# Antibody substitutions against a PqqD family protein

The surface this antibody covers combines helices, a short strand and their connecting loops, with acidic side chains scattered among hydrophobic ones. It belongs to a PqqD family protein from the Bacillus cereus group.

Target sequence: MIILYRINENVISTEVDGNTVLLDTKKSLYFSLDSLGKEIWTYLIEGKDIEQIRDQIYQSYEVDFDTVSKDVQSFCQALDSNGLIIREK

Starting antibody Fv: VH: EVQLQQSGGELAKPGASVKMSCKSSGYTFTKFEMHWAKQAAGAGLEWIGYIDPKNGKTAYNAAFKGKATLAADKSSSTAYMAAAALTSEDSAVYYCARQSLSSRLYWGQGTTLTVSS VL: DVLMTQAPLTLPVSLGDQASISCRSSQALQPYLGGLSVEWYLQKPGQSPALLIYKVSRRYSGVPDRFSGSGSGTDFTLKISRVEAEDLGVYYCFQESQIPYTFGGGTKLEIK

Predicted starting complex, target first:
Amino acid sequence: MIILYRINENVISTEVDGNTVLLDTKKSLYFSLDSLGKEIWTYLIEGKDIEQIRDQIYQSYEVDFDTVSKDVQSFCQALDSNGLIIREK
Amino acid sequence: EVQLQQSGGELAKPGASVKMSCKSSGYTFTKFEMHWAKQAAGAGLEWIGYIDPKNGKTAYNAAFKGKATLAADKSSSTAYMAAAALTSEDSAVYYCARQSLSSRLYWGQGTTLTVSS
Amino acid sequence: DVLMTQAPLTLPVSLGDQASISCRSSQALQPYLGGLSVEWYLQKPGQSPALLIYKVSRRYSGVPDRFSGSGSGTDFTLKISRVEAEDLGVYYCFQESQIPYTFGGGTKLEIK
């Protein structure tokens, strides 16, 4: 199943003391990203779907495919549950 | 296969400086931070700092500021740690460790530094 | 600085025993989206540390399911359901949330 997300228009990213932070400008909520989260967010901005993001990260990492797939999916679900990305059909 | 190959053991006199290396292979060197840690004999691990090889950005544990200097050479995929004004308290195994997925560290084999008293 | 306090410092066991190691942070850790950056490493004799658990409870690839991590707030636990000879060594917790990043003092798992 192909899952495509788009960035919520009210969300911007910024750098604070070297950390990537997402700001929901409508709710005034802040979310800190680690290095995996920053990389996934970058690919989401580029318009990549979940499978493309997984494949891109898999090429860069020493972990097995199933682990990368689960970590990418889990992070995107966290973004979605916080309203930072919007699932498309 | 990801590998971090650290330089060989060092024997130094008090007051000297050393520079140890950590050569990376099997991944894109500039995508991940390189961290360094110290383990003195019979002691635990102590985080020294990191370098982002993409842009040279560093962060240091305050205990190592002025003692350790981190550098990265993109062309050889090698990270370096230099230590100055050595004393016997600097004798330890020093590890490089690449940050990876979700703040994970993959460790080199360590470089033993012995500072003669 | 965040102090990571491990207990016990030495854990003598018989093979097949359950083992439990605690790690407590001196203050709340900064939550990243996707979880807390708390990790567990095993350093076997003569070896460098190797990752077991990341993000509090996620097993790294190839780590046996007898290892489990849990915790929240400031209290974190590593459990081994049935200790095997290959599990002996020193276990370290590690926080990668706030600079300086800090290790726990270590727990030596050894045979009684």

All structures and binding effects here are model predictions, so experiments might tell a different story.

Binder residues carry HC (heavy chain) or LC (light chain), all others are the target's, and numbering is sequential along each chain. Each variant is made from and compared with the incumbent, the best design so far. Substitutions carry forward only when their variant takes over.

## HC F32L and LC R58K

HC F32 rests against target Y61, and LC R58 forms a salt bridge with D71. Is substituting both beneficial, detrimental or neutral?

Neutral, by prediction, so the starting design stays. Leucine still meets Y61, while lysine keeps the bridge and adds a hydrogen bond to S74. Similar chemistry seems to do similar work.

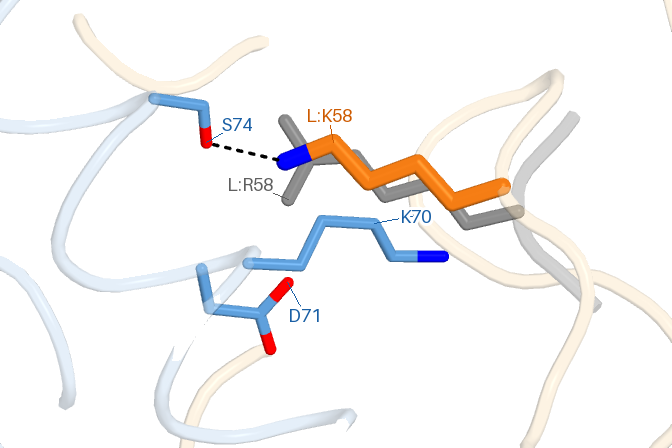
LC R58K near target K70, D71 and S74, with the old side chain gray, the new one orange and target residues blue. Only one of the repeated predictions is pictured each time, with dashes for its possible hydrogen bonds; a bond that most other predictions lack is treated as absent in the text.

## HC S100Y and HC L101G

HC S100 grazes target S35, while HC L101 lies against L36 and Y61. What does this pair do to the strength of the complex?

The model says it strengthens it, and this variant becomes the incumbent. The tyrosine nestles among L36, Y61, V63 and T67 and hydrogen-bonds to D71, while the glycine backbone bonds to S35. HC R98 and LC R58 also gain hydrogen bonds. A ring tipped with a hydroxyl plausibly suits this hydrophobic patch with its acidic rim.

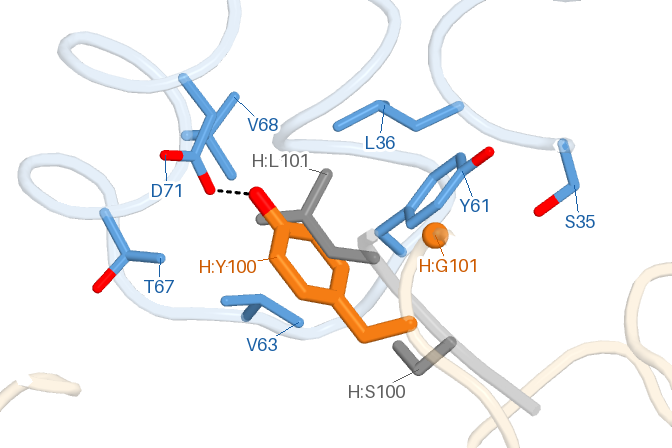
HC S100Y and HC L101G among target S35, L36, Y61, V63, T67 and D71.

## LC P31A and LC R58E

LC P31 brushes target S32, and LC R58 bonds with D71 and S74. Is predicted binding up, down or flat after these substitutions?

Sharply down. Alanine still brushes S32, but glutamate finds no stable partner and the antibody shifts. Repulsion from D71 is the likely cause, though losing proline's rigidity could contribute.

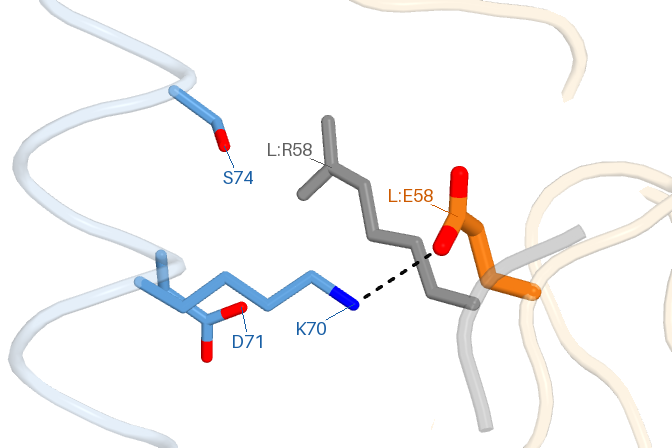
LC R58E beside target K70, D71 and S74.

## HC S102N and LC S61N

HC S102 skims target D34, and LC S61 hydrogen-bonds to D64. Are asparagines here helpful, harmful or neutral?

Harmful, the model predicts. Each leans against its aspartate, but the D64 hydrogen bond disappears, as does one from HC Y106 to the E62 backbone. The larger side chains may fit these spots poorly.

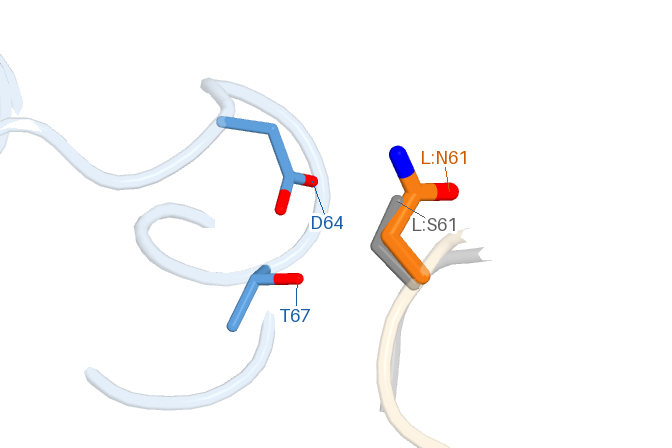
LC S61N beside target D64 and T67.

## HC R98V

At the base of CDR-H3, HC R98 hydrogen-bonds to the backbone of target Y61. What does valine do to the complex?

It greatly weakens predicted binding. Valine makes no lasting contact, HC Y100 loses T67 and its bond to D71, and HC V2 leaves E62. Arginine's long, polar reach may help seat the whole loop.

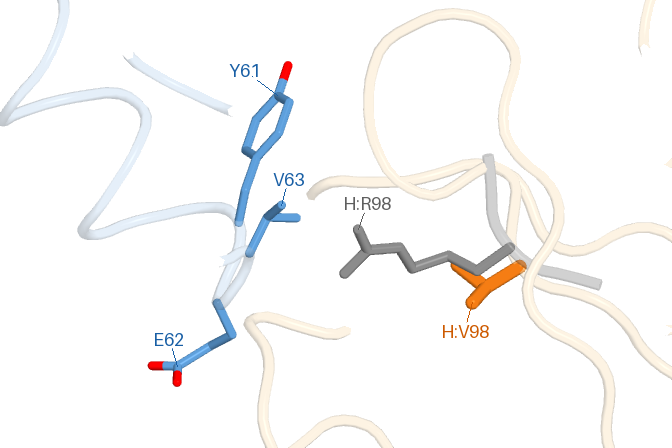
HC R98V near target Y61, E62 and V63.

## HC Y27F and HC L105G

HC Y27 only just reaches target E62, while HC L105 sits against V63. Does binding rise, fall or hold?

It is predicted to fall. Neither new residue keeps a steady contact, and HC Y100 parts from L36. Uncovering hydrophobic V63 could explain this, but the two substitutions' effects cannot be separated.

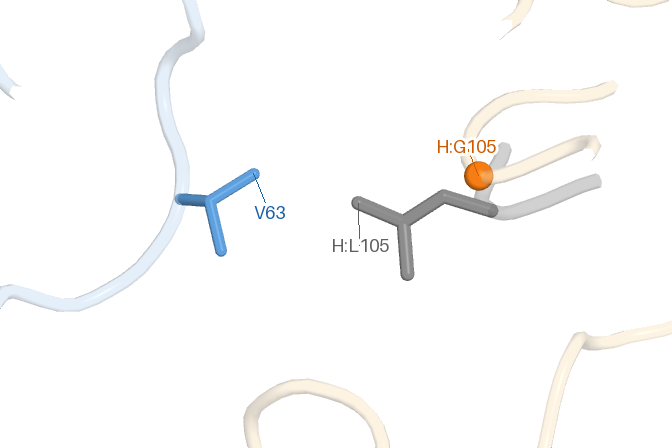
HC L105G beside target V63.

## HC F32L and LC L33K

HC F32 touches target Y61. LC L33 tucks among target F31, L33, F75, A78 and L79, its backbone bonded to that of S32. Is this pair beneficial, detrimental or neutral?

Severely detrimental in the model, which cannot place the antibody with confidence. Since HC F32L is tolerated in the first variant, suspicion falls on the lysine: burying a charge in an oily pocket is usually costly.

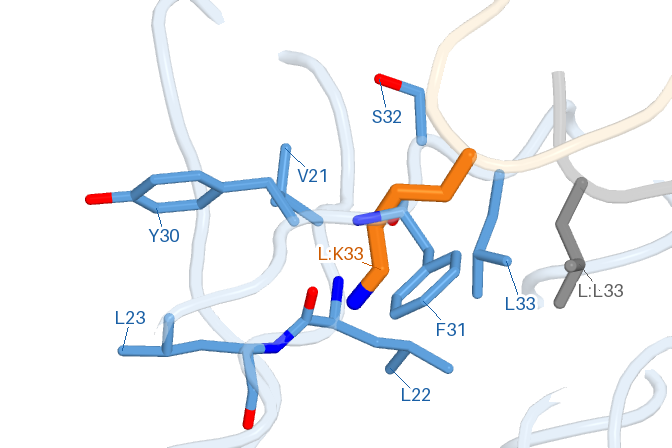
LC L33K, overlaid on the incumbent's pose, near target F31, S32 and L33.

## LC Y32R

In CDR-L1, LC Y32 lies along target S32, L33 and D34. How does arginine affect the strength of the complex?

It is expected to weaken it. Arginine still meets S32 and D34 and hydrogen-bonds to the target L33 backbone, while HC Y100 loses L36. A flat ring may cover this stretch better than a flexible cation, even beside an aspartate.

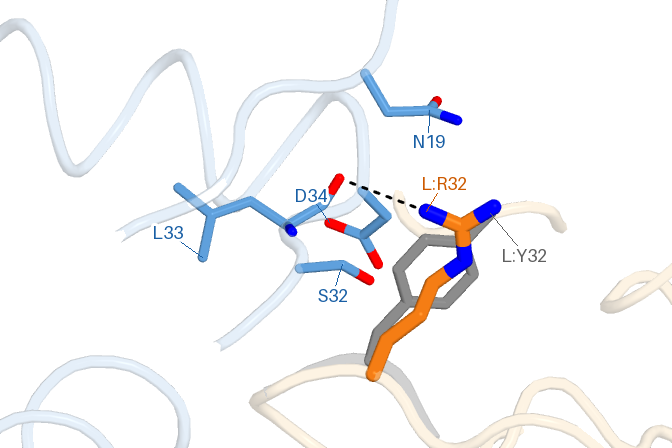
LC Y32R alongside target S32, L33 and D34.

## LC Y60F

LC Y60, in CDR-L2, leans on target T67. Without its hydroxyl, is binding up, down or flat?

Flat, as computed, and the incumbent stays. The ring now meets V63. HC R98 loses its bond and HC Y100 some packing, while HC S102 reaches L36 and HC R104 pairs with D71, so gains may offset losses.

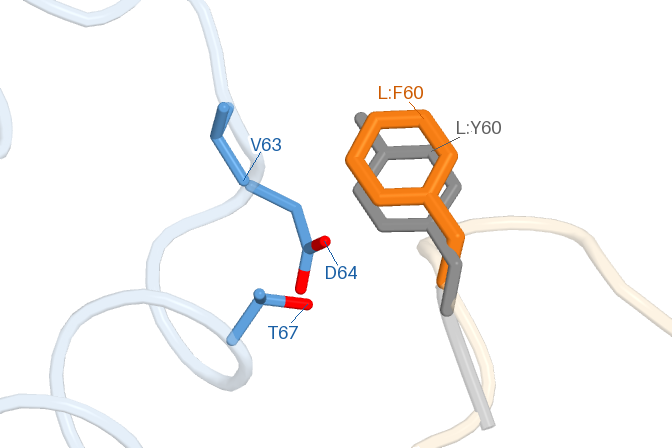
LC Y60F near target V63, D64 and T67.

## HC Y100S and LC L33I

HC Y100 spans the patch around target Y61 and bonds to D71, while LC L33 occupies the pocket by F75. Do these substitutions help, hurt or make no difference?

They hurt predicted binding. Serine scarcely reaches Y61, whereas isoleucine keeps the pocket contacts except A78. The missing ring looks the likelier cause, though this pair cannot establish that.

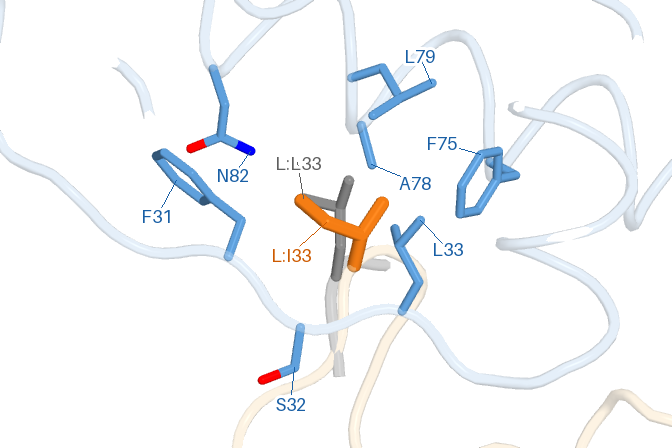
LC L33I among target F31, L33, F75, A78 and L79.

## HC K31L

HC K31, in CDR-H1, forms a salt bridge with target E39 and lies against S60 and Y61. What does leucine do to the complex?

It weakens the modelled complex substantially. Leucine holds none of those contacts, and HC R98 and HC Y100 lose contacts too. The site appears to need lysine's charge, its reach or both.

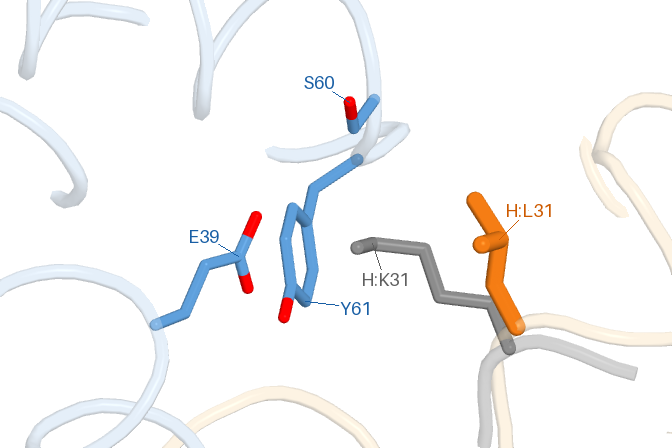
HC K31L near target E39, S60 and Y61.

## HC Q99T

HC Q99, in CDR-H3, hydrogen-bonds to target S35. Up, down or flat: where does threonine take binding?

Up, by prediction, making this the incumbent. Threonine has no stable target contact, although HC S102 now settles against D34. The contacts do not readily explain the gain; perhaps the shorter, branched residue favors a useful loop shape.

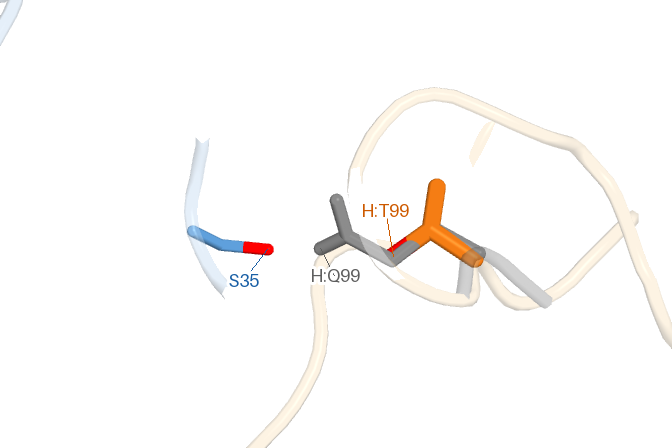
HC Q99T near target S35.

## HC Y100G and HC G101L

HC Y100 touches target L36, Y61, V63, T67 and D71, and the HC G101 backbone bonds to S35. Is moving the bulk one position along beneficial, detrimental or neutral?

Strongly detrimental, the model says. Leucine reaches S35, L36 and Y61, but glycine holds nothing and HC S102 lets go of D34. Leucine next door apparently replaces only part of the tyrosine's coverage.

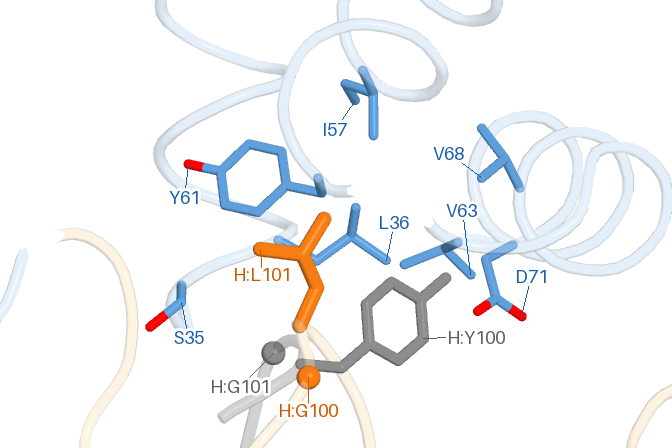
HC Y100G and HC G101L among target S35, L36, Y61, V63 and D71.

## HC F32A and LC K55S

HC F32 contacts target Y61, and LC K55 forms a salt bridge with D34. What does shortening both do to the complex?

Its predicted strength drops steeply. Both contacts vanish, and new ones elsewhere, including HC Y27 against Y61, fail to compensate. The lost packing, the lost charge pair or both could be responsible.

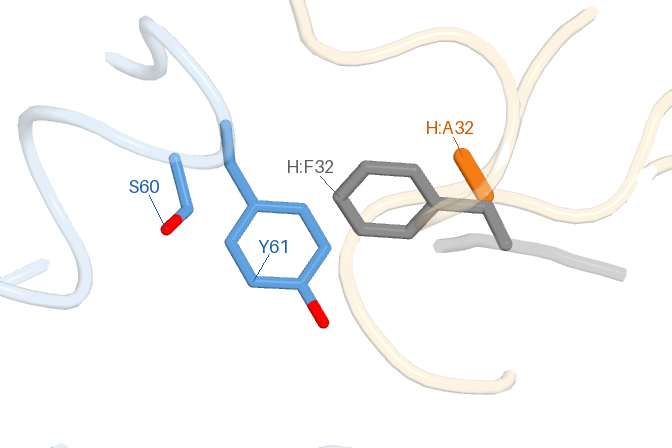
HC F32A beside target S60 and Y61.

## HC Y100S

Here the tyrosine covering target L36, Y61, V63, T67 and D71 is substituted alone. Does binding rise, fall or hold?

It falls a long way in the model. Serine retains only Y61, and the backbone bonds from HC G101 and HC S102 disappear. This isolates the tyrosine's importance and suggests that it also steadies its neighbors.

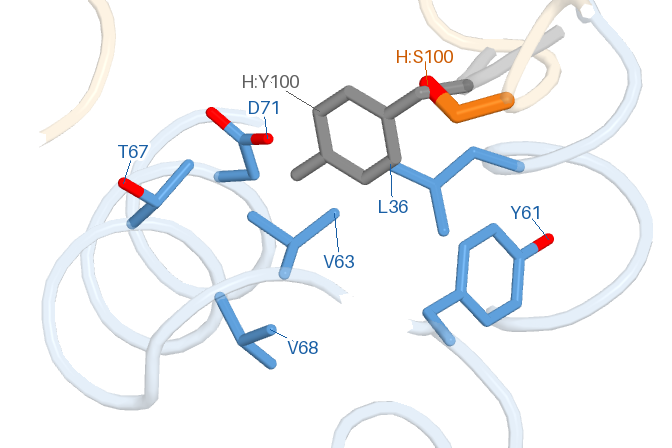
HC Y100S among target L36, Y61, V63, T67 and D71.

## What this target wants

The best design carries HC Q99T, HC S100Y and HC L101G. It has a confidently modelled interface and is predicted to bind far better than the start.

Its sequence: VH: EVQLQQSGGELAKPGASVKMSCKSSGYTFTKFEMHWAKQAAGAGLEWIGYIDPKNGKTAYNAAFKGKATLAADKSSSTAYMAAAALTSEDSAVYYCARTYGSSRLYWGQGTTLTVSS VL: DVLMTQAPLTLPVSLGDQASISCRSSQALQPYLGGLSVEWYLQKPGQSPALLIYKVSRRYSGVPDRFSGSGSGTDFTLKISRVEAEDLGVYYCFQESQIPYTFGGGTKLEIK

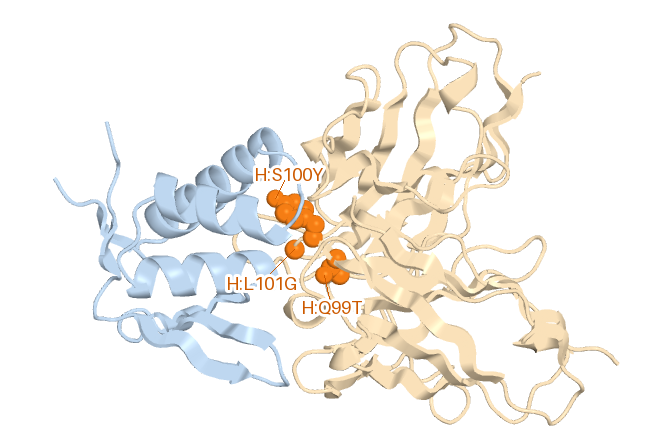
The final complex, with the target pale blue, the binder pale orange and side chains that differ from the start as orange spheres.

The predictions favor two hydrophobic anchors: tyrosine at HC 100, lying across the Y61 patch and bonding to D71, and leucine at LC 33, in the pocket by F75. Small residues flank the first, with threonine at HC 99 and glycine at HC 101, though glycine's own contribution is untested. Beside the second, LC Y32 fares better than arginine.

Around these anchors, the model prefers long, positive side chains: HC K31 facing E39 and HC R98 reaching the Y61 backbone. Paired substitutions suggest, less firmly, keeping LC K55 by D34, arginine or lysine at LC 58 by D71, sizeable hydrophobic residues at HC 32 and HC 105, and serines at HC 102 and LC 61.

The predictions argue against shrinking HC Y100 or replacing HC K31 or HC R98 with shorter hydrophobic residues. A charge in the F75 pocket and an acid facing D71 are probably best avoided too.